User: The target is the HNH endonuclease signature motif containing protein from Pseudonocardia xinjiangensis.

Target sequence: MEALDEDGPEPDDRPPALVNELHLVRHRGKAGGALKGRFDDAAMFDAIATVIDAHARPDGLRRAIAARDRGCAGCGRPPSWCEVHHVTARQDGGDTALHNCVMLCRACHRLQHHSEWEVRIRDGLPELIPPAWIDPQRRPRRRPLLHLAA

Starting binder: GRKEEAERRFRRAVERARRILKEAKRKGSSMSKSEKLRVIQNALLIGISSEAFDLEAAIKEALELWKAAQ

Structure prediction before any mutation:
Amino acid sequence: MEALDEDGPEPDDRPPALVNELHLVRHRGKAGGALKGRFDDAAMFDAIATVIDAHARPDGLRRAIAARDRGCAGCGRPPSWCEVHHVTARQDGGDTALHNCVMLCRACHRLQHHSEWEVRIRDGLPELIPPAWIDPQRRPRRRPLLHLAA
Amino acid sequence: GRKEEAERRFRRAVERARRILKEAKRKGSSMSKSEKLRVIQNALLIGISSEAFDLEAAIKEALELWKAAQ
């Protein structure tokens, strides 16, 4: 016999907290399987989907860099305006990988090559280091807080 | 080998993400939901770019980081 409290399985009758869950489904009789998830939180879904796309697609590294950098590391121009730039050049042994690649538009790419601007990756994120004539202390800058001034 | 290095890189990325989220909470910093998720997403992206990636384990870590950041 149910008590009043036992029969209220949804006592918080608000919409359930956003559900984010994942589970593996193996195919019966075939090699492989499916990865199935339900992510009611749209922001969480988008974050996870981007990661999965970066792994599953042929252009996955570019997608991962675009997700991290959200455009040009120097000025914020959209990823469609940008190329992948190796911090340590490939010919110098630099990896074609997230820890050595950043996204730069053509203008910022040229600026890095023809000036004392430096690009580095620290703690997994790109930083720009200005020339001393712009900032004598050469303090690193991160794009999310920066806009290029005209 | 390569598998162990990739797992260490991913583990370090997760711990860095955890520190960032914990520090923001401790300081009372108003880190937005999207900023918290970006920190988590970047840690996962590091894991995916490795040869030893375990997607299910990585997503479980992300969900734990998210719960801890609330």
């Amino acid at each position: 016999m149910e008590a009043l409290d036992e029969d209220g399985p949804e006592p918080d009758d608000r919409p359930p907290a956003l559900v984010n869950e994942l589970h593996l489904v193996r195919h019966r009789g075939k090699a492989g399987g499916a990865l199935k998830g339900r992510f009611d939180d749209a922001a969480m879904f988008d974050a996870i989907a981007t990661v999965i796309d970066a792994h599953a697609r042929p252009d996955g590294l570019r997608r991962a860099i675009a997700a991290r950098d959200r455009g040009c590391a120097g000025c914020g121009r959209p990823p469609s305006w940008c190329e992948v730039h190796h911090v340590t050049a490939r010919q110098d042994g630099g990896d074609t990988a997230l820890h050595n690649c950043v996204m730069l538009c053509r203008a910022c790419h040229r600026l890095q090559h023809h000036s004392e601007w430096e690009v580095r990756i620290r703690d997994g994120l790109p930083e720009l280091i200005p020339p001393a004539w712009i900032d004598p202390q050469r303090r690193p800058r991160r794009r999310p807080l920066l806009h290029l001034a005209a | 080998g390569r598998k162990e290095e990739a797992e260490r890189r991913f583990r370090r990325a997760v711990e860095r993400a955890r520190r960032i989220l914990k520090e923001a909470k401790r300081k009372g910093s108003s880190m937005s939901k999207s900023e918290k998720l970006r920190v988590i997403q970047n840690a996962l992206l590091i894991g995916i770019s490795s040869e030893a990636f375990d997607l299910e384990a990585a997503i479980k870590e992300a969900l734990e980081l998210w719960k801890a950041a609330q």

Expert: All structures and outcomes here are computed predictions about the binding interface, not measurements.

User: What does A62R do in the binder's third helix?

Expert: Predicted affinity falls sharply. Binder Ala62 only grazes target Ile48, and with arginine there the binder cannot be placed reliably. A long, charged side chain probably fits poorly beside this nonpolar patch. The starting design remains the current lead.

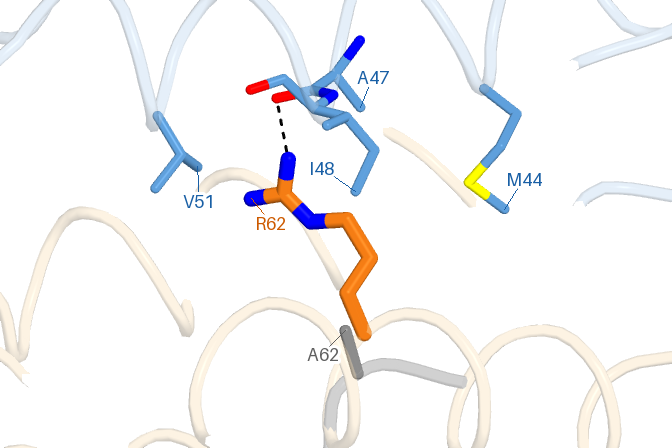
A62R near target Met44, Ala47, Ile48 and Val51, with the old side chain gray, the new one orange and target residues blue. Only one of the repeated predictions is pictured each time, with dashes for its possible hydrogen bonds; some don't hold up in repeat predictions, and the text doesn't count them.

User: What about R9Q in the first helix, with Q41L and I48H in the second?

Expert: This variant is a large predicted loss. In the current lead, binder Arg9 rests on target His99, binder Gln41 hydrogen-bonds to the backbone of target Ala47, and binder Ile48 lies against target Ala54 and His55. Leucine's side chain cannot make that hydrogen bond, but no dependable pose emerges and the blame cannot be divided.

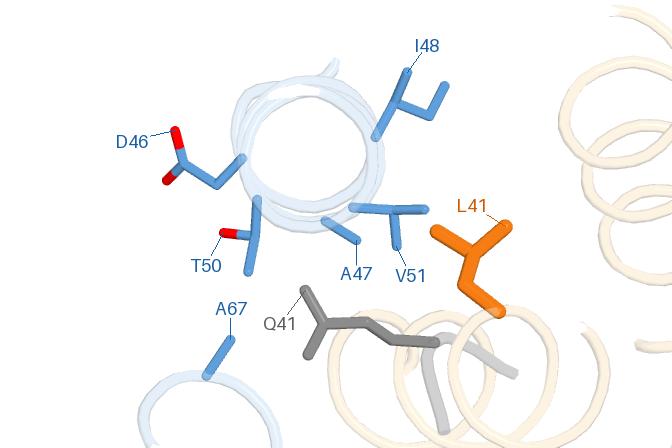
Q41L beside target Ala47, Thr50, Val51 and Ala67.

User: And K33S and Q41V in the second helix, with L63Q in the third?

Expert: Predicted affinity falls, and the binder's placement becomes uncertain. Besides replacing binder Gln41, the edits remove Lys33, which forms a salt bridge with target Asp41, and Leu63, which sits against target Asn20 and Met44. Losing the charge pair, the hydrogen bond or the nonpolar contact could each contribute.

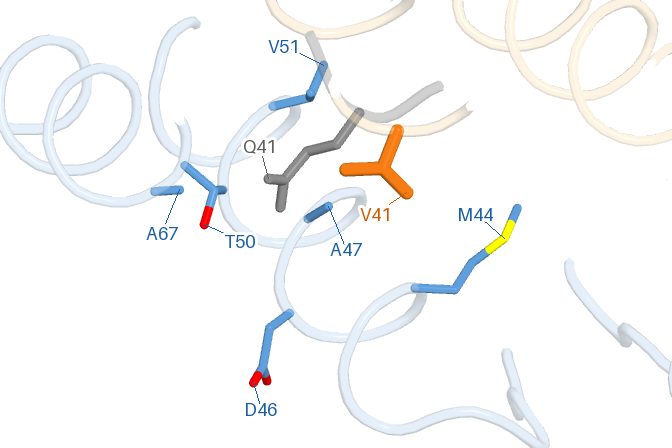
Q41V among target Met44, Ala47, Thr50 and Val51.

User: How does L45F in the second helix fare with E56I and L63V in the third?

Expert: They bring a predicted loss. Binder Leu45 nestles against target Val51 and Ala64, while binder Glu56 only brushes target Leu22 and Leu24. Phenylalanine may crowd the first site, or binder Val63 may fall short of target Met44, but there is no trustworthy pose to settle it.

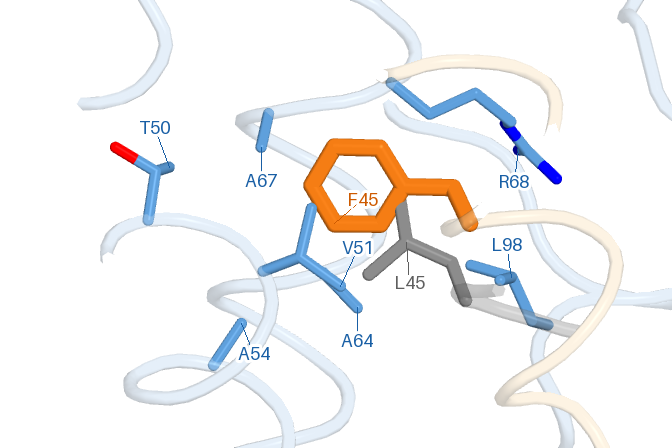
L45F with target Val51, Ala54, Ala64 and Leu98.

User: What happens with F53I, in the loop between the second and third helices?

Expert: Predicted affinity is about the same, so the edit is not kept. Binder Phe53 leans on target His55, whereas isoleucine finds no lasting contact. Elsewhere, binder Arg9 gains a hydrogen bond to target His99. The ring's contact appears dispensable in this setting.

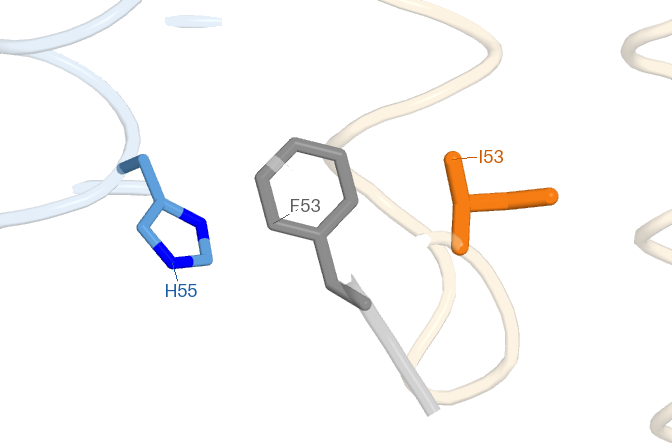
F53I next to target His55.

User: What about L63M in the third helix?

Expert: The prediction is essentially unchanged. Methionine keeps leucine's contacts with target Asn20 and Met44 and also reaches target Leu22 and Phe39, while binder Arg38 gains a hydrogen bond to the backbone of target Ala67. A flexible nonpolar chain seems acceptable, but the added contacts bring no advantage, and Leu63 stays.

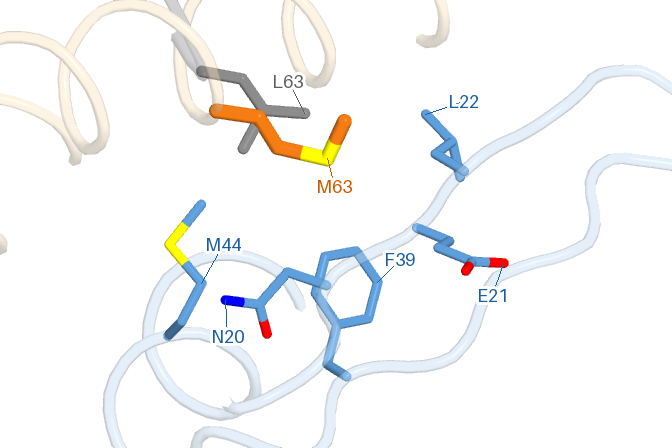
L63M among target Asn20, Leu22, Phe39 and Met44.

User: And K33A, Q41F and N42S, all in the second helix?

Expert: Predicted affinity drops steeply, with no reliable bound arrangement. The binder gives up the side chains that pair with target Asp41 and hydrogen-bond to target Ala47, along with Asn42, which rests against target Arg68. The bulky new ring may also be hard to accommodate, though its effect is not isolated.

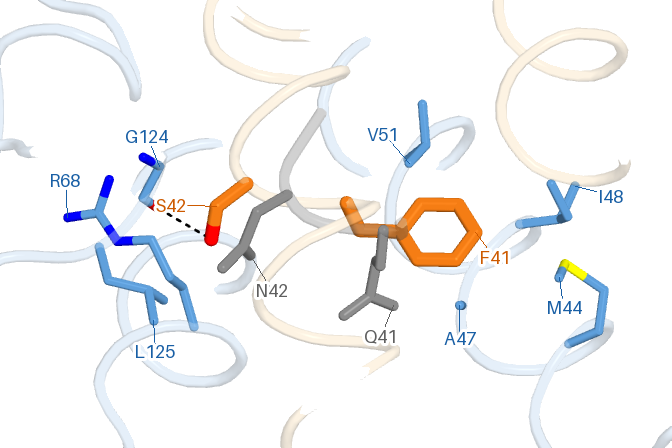
Q41F and N42S near target Ala47, Val51 and Arg68.

User: What does L45P do in the second helix?

Expert: The result is a large predicted loss, and the binding geometry is left unresolved. Proline removes the leucine that covers target Val51 and Ala64. It also lacks the backbone NH needed for helical hydrogen bonding, so it may distort a helix that carries much of the interface.

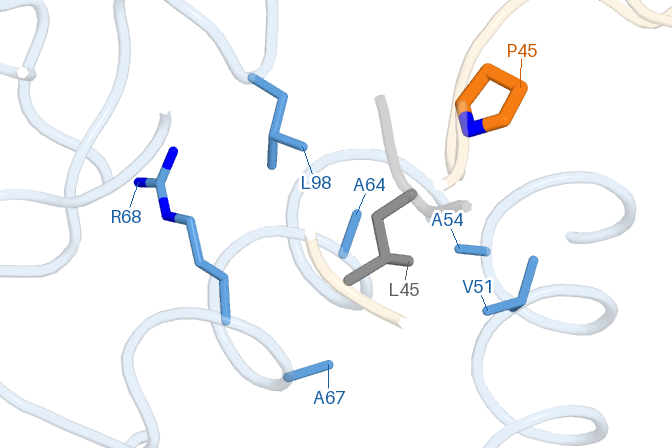
L45P, with the variant overlaid on the earlier design's pose, near target Val51, Ala54 and Ala64.

User: How about L55V in the third helix?

Expert: Predicted affinity holds roughly steady. Valine touches target Leu35 and Ile52 just as leucine does, and binder Gln41 picks up a hydrogen bond to target Arg70. A smaller hydrophobic side chain seems sufficient, but the current lead keeps Leu55.

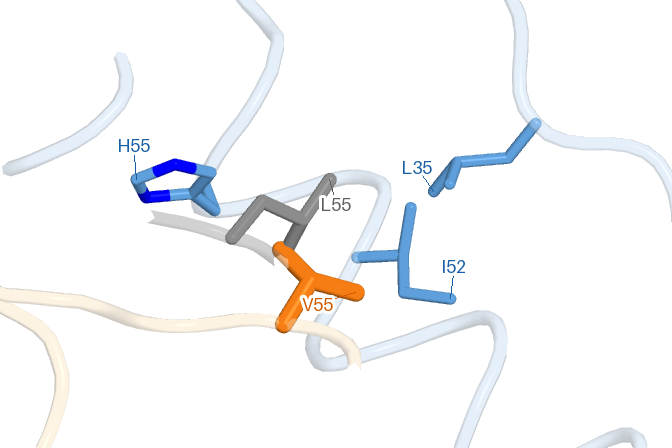
L55V beside target Leu35, Ile52 and His55.

User: What comes of Q41V, I46K and I48A in the second helix?

Expert: Together they give a large predicted loss and no convincing pose. Binder Ile46 lightly touches target Leu98, so lysine could bring charge near a nonpolar residue. Alanine offers less surface to target Ala54 and His55, and valine lacks the hydrogen-bonding amide of binder Gln41. Any of these could matter.

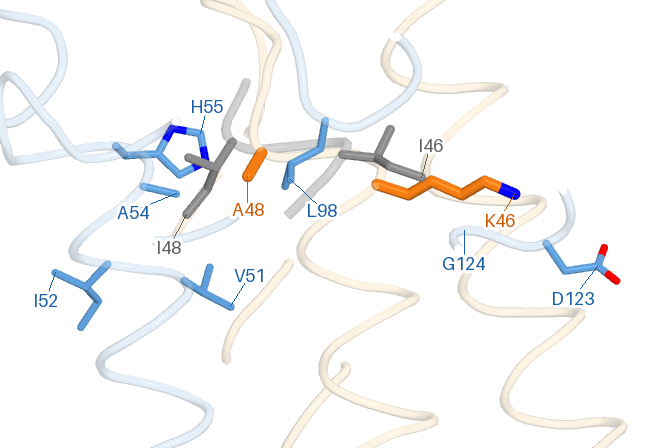
I48A and I46K with target Ala54, His55 and Leu98.

User: And W66V, toward the end of the third helix?

Expert: Predicted affinity falls. Binder Trp66 lies against target Met44, and a broad aromatic ring generally suits methionine's sulfur-containing chain. Valine is probably too short to replace it, although the variant's position is too uncertain to confirm that.

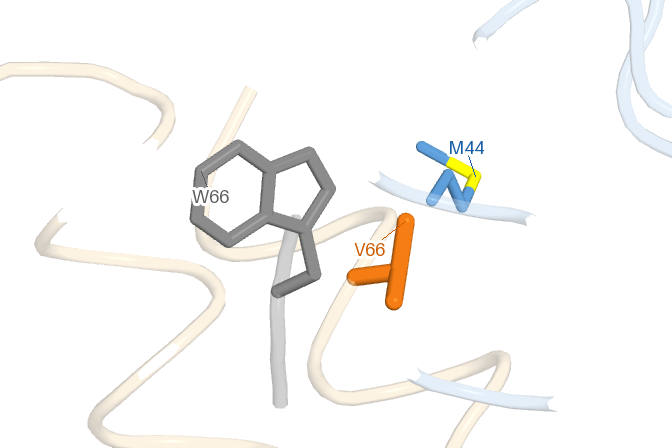
W66V next to target Met44.

User: What about R9S in the first helix, with I46T and S49F in the second?

Expert: Predicted affinity rises, and this variant becomes the current lead with all three edits. Binder Ser49 hardly reaches target Leu98, whereas Phe49 settles against target Gly60, Leu61 and Ala64. Binder Ser9 loses arginine's steady contact with target His99, and binder Thr46 skims target Leu98 as isoleucine does.

Elsewhere, the backbone of binder Ile48 gains a hydrogen bond to target His55, and binder Lys60 meets target Leu22. Covering a nonpolar patch with the new ring is a plausible explanation, but no variant separates the edits.

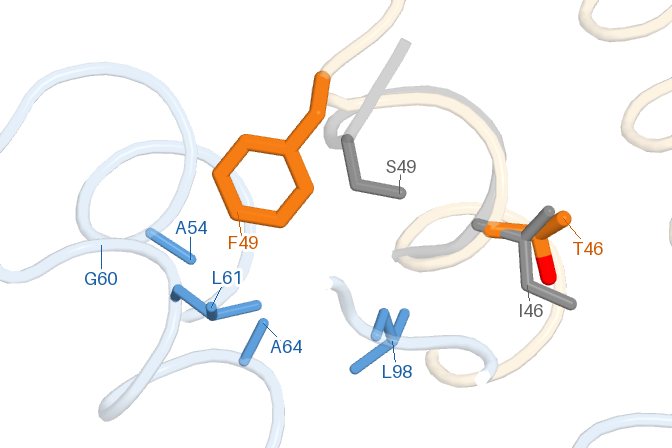
S49F and I46T near target Gly60, Leu61, Ala64 and Leu98.

User: What does F53Y do in the loop?

Expert: It causes a large predicted loss. Tyrosine fails to hold phenylalanine's contact with target His55, and the binder shifts. Binder Ile48 loses its contact with target Ala54 and its backbone hydrogen bond to target His55, while binder Leu55 leaves target Ile52. Binder Val39 and Gln41 now touch target Leu148 and Val51, respectively, and binder Arg16 approaches the similarly charged target Arg142.

Since F53I also gives up the His55 contact and is neutral in the starting design, the added hydroxyl may be the trouble.

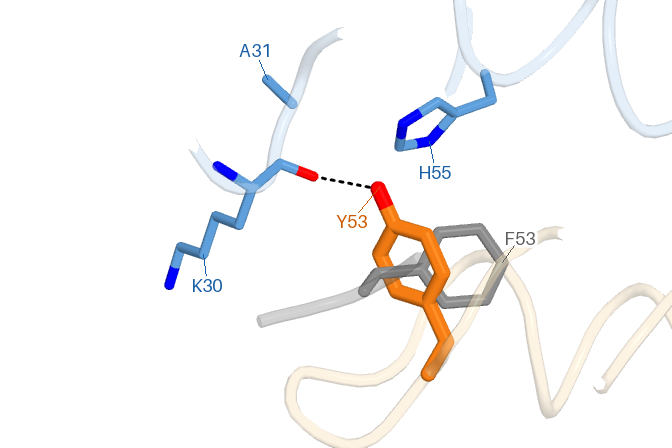
F53Y with target Lys30, Ala31 and His55.

User: How does R16F in the first helix fare with Q41G and I48K in the second?

Expert: Predicted affinity falls a long way, and no pose is well supported. The edits remove binder Arg16's salt bridge to target Asp123 and binder Gln41's hydrogen bonds to target Ala47 and Arg70. Glycine may also loosen the helix, and lysine puts charge where isoleucine meets target Ala54 and His55. Their separate costs are unknown.

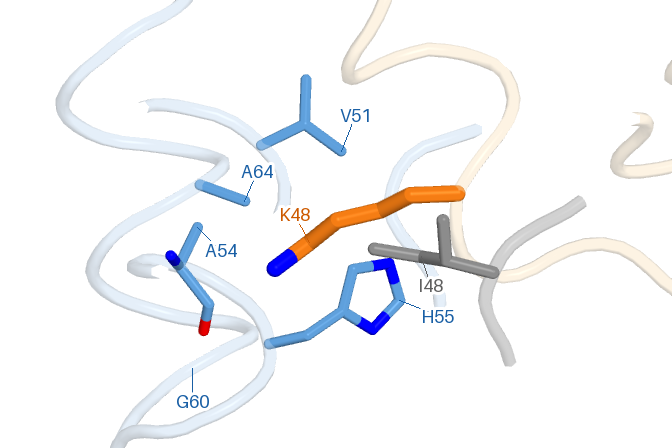
I48K among target Val51, Ala54, His55 and Ala64.

User: And Q41A alone, in the second helix?

Expert: That is a large predicted loss, leaving the binder without a clear placement. Alanine's methyl group cannot replace glutamine's hydrogen bonds to the target's Ala47 backbone and Arg70. This suggests that reach, polarity or both matter at binder position 41.

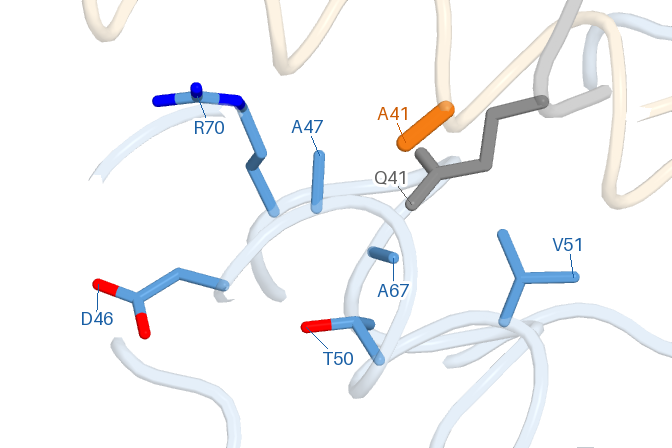
Q41A beside target Ala47, Thr50, Ala67 and Arg70.

User: What about L37I in the second helix?

Expert: It gives a predicted gain and joins the current lead. Both side chains rest against target Ala43 and Met44, so the contacts do not explain the difference. Isoleucine's branching may simply fit that surface better.

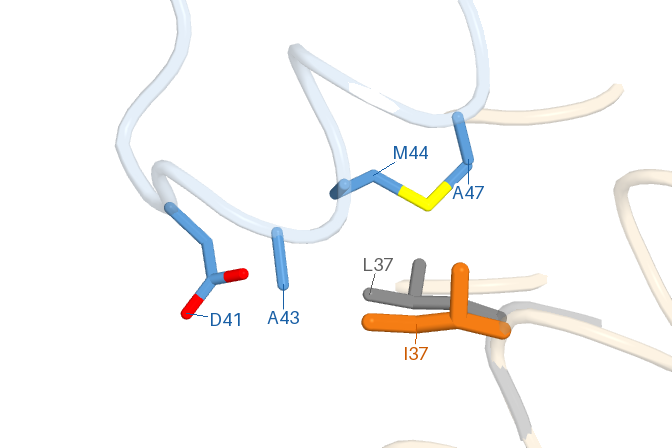
L37I near target Asp41, Ala43, Met44 and Ala47.

User: What does Q41R do in the second helix?

Expert: Predicted affinity rises, and the edit is kept. Binder Gln41 touches target Ala47 and hydrogen-bonds to its backbone. Arginine lies along target Ala47, Thr50 and Ala67 and bonds to the Ala67 backbone instead. Its long chain and hydrogen-bonding tip plausibly supply what alanine cannot.

Elsewhere, binder Ser9 meets target His99, and binder Phe49 reaches target Ala97 and Leu98. The gain comes even though binder Arg38 and Leu45 stop pressing against target Arg70 and Ala67, respectively, and binder Ile48 loses its backbone hydrogen bond to target His55.

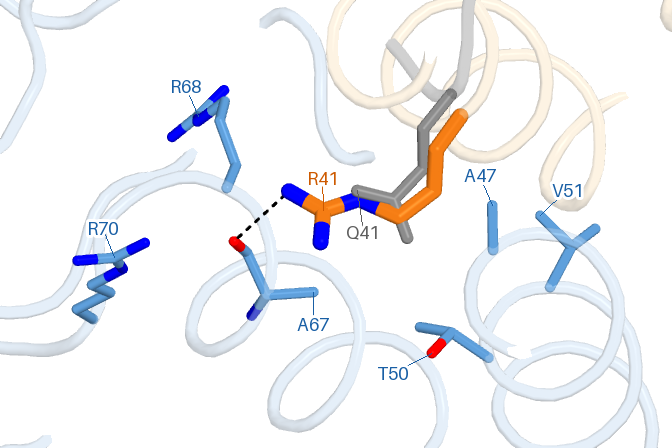
Q41R with target Ala47, Thr50, Ala67 and Arg70.

User: Which design is best overall?

Expert: The one carrying R9S, L37I, Q41R, I46T and S49F. It shows a large predicted gain over the start, and its interface is modelled with confidence.

Its sequence is: GRKEEAERSFRRAVERARRILKEAKRKGSSMSKSEKIRVIRNALLTGIFSEAFDLEAAIKEALELWKAAQ

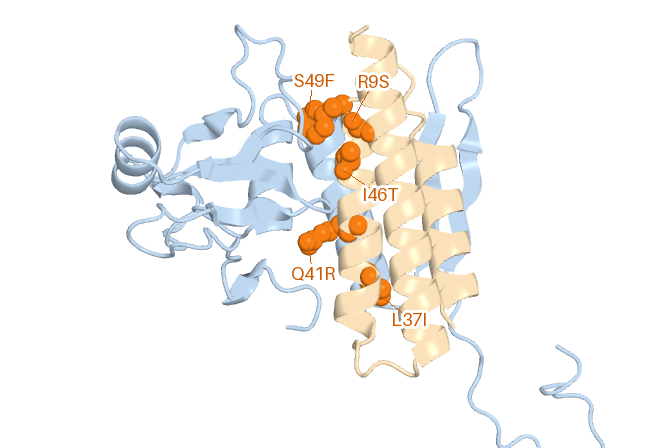
The whole final complex, with the target pale blue, the binder pale orange and side chains that differ from the start as orange spheres.

User: What does this target want from a binder?

Expert: The predictions favor a largely hydrophobic face on the binder's second and third helices. On the second, that means Ile37 against target Ala43 and Met44, Leu44 and Leu45 against target Val51, and Ile48 against target Ala54 and His55. Binder Phe49 extends this face to target Leu61, Ala64 and Leu98, though its benefit is seen only alongside other edits.

On the third helix, binder Ile59 meets target Leu22, Ile48 and Ile52. Binder position 55 accepts leucine or valine, position 63 accepts leucine or methionine, and position 66 favors tryptophan over valine against target Met44.

At binder position 41, the predictions favor a long hydrogen-bond donor that reaches the target backbone, with arginine ahead of glutamine. The best design also keeps binder Lys33 and Arg16 beside target Asp41 and Asp123, respectively, though neither is tested alone.

In the binder, the predictions disfavor proline at 45, tyrosine at 53, arginine at 62 and alanine at 41. Every other variant with a small or nonpolar residue at 41 also shows a predicted loss, although each carries additional edits.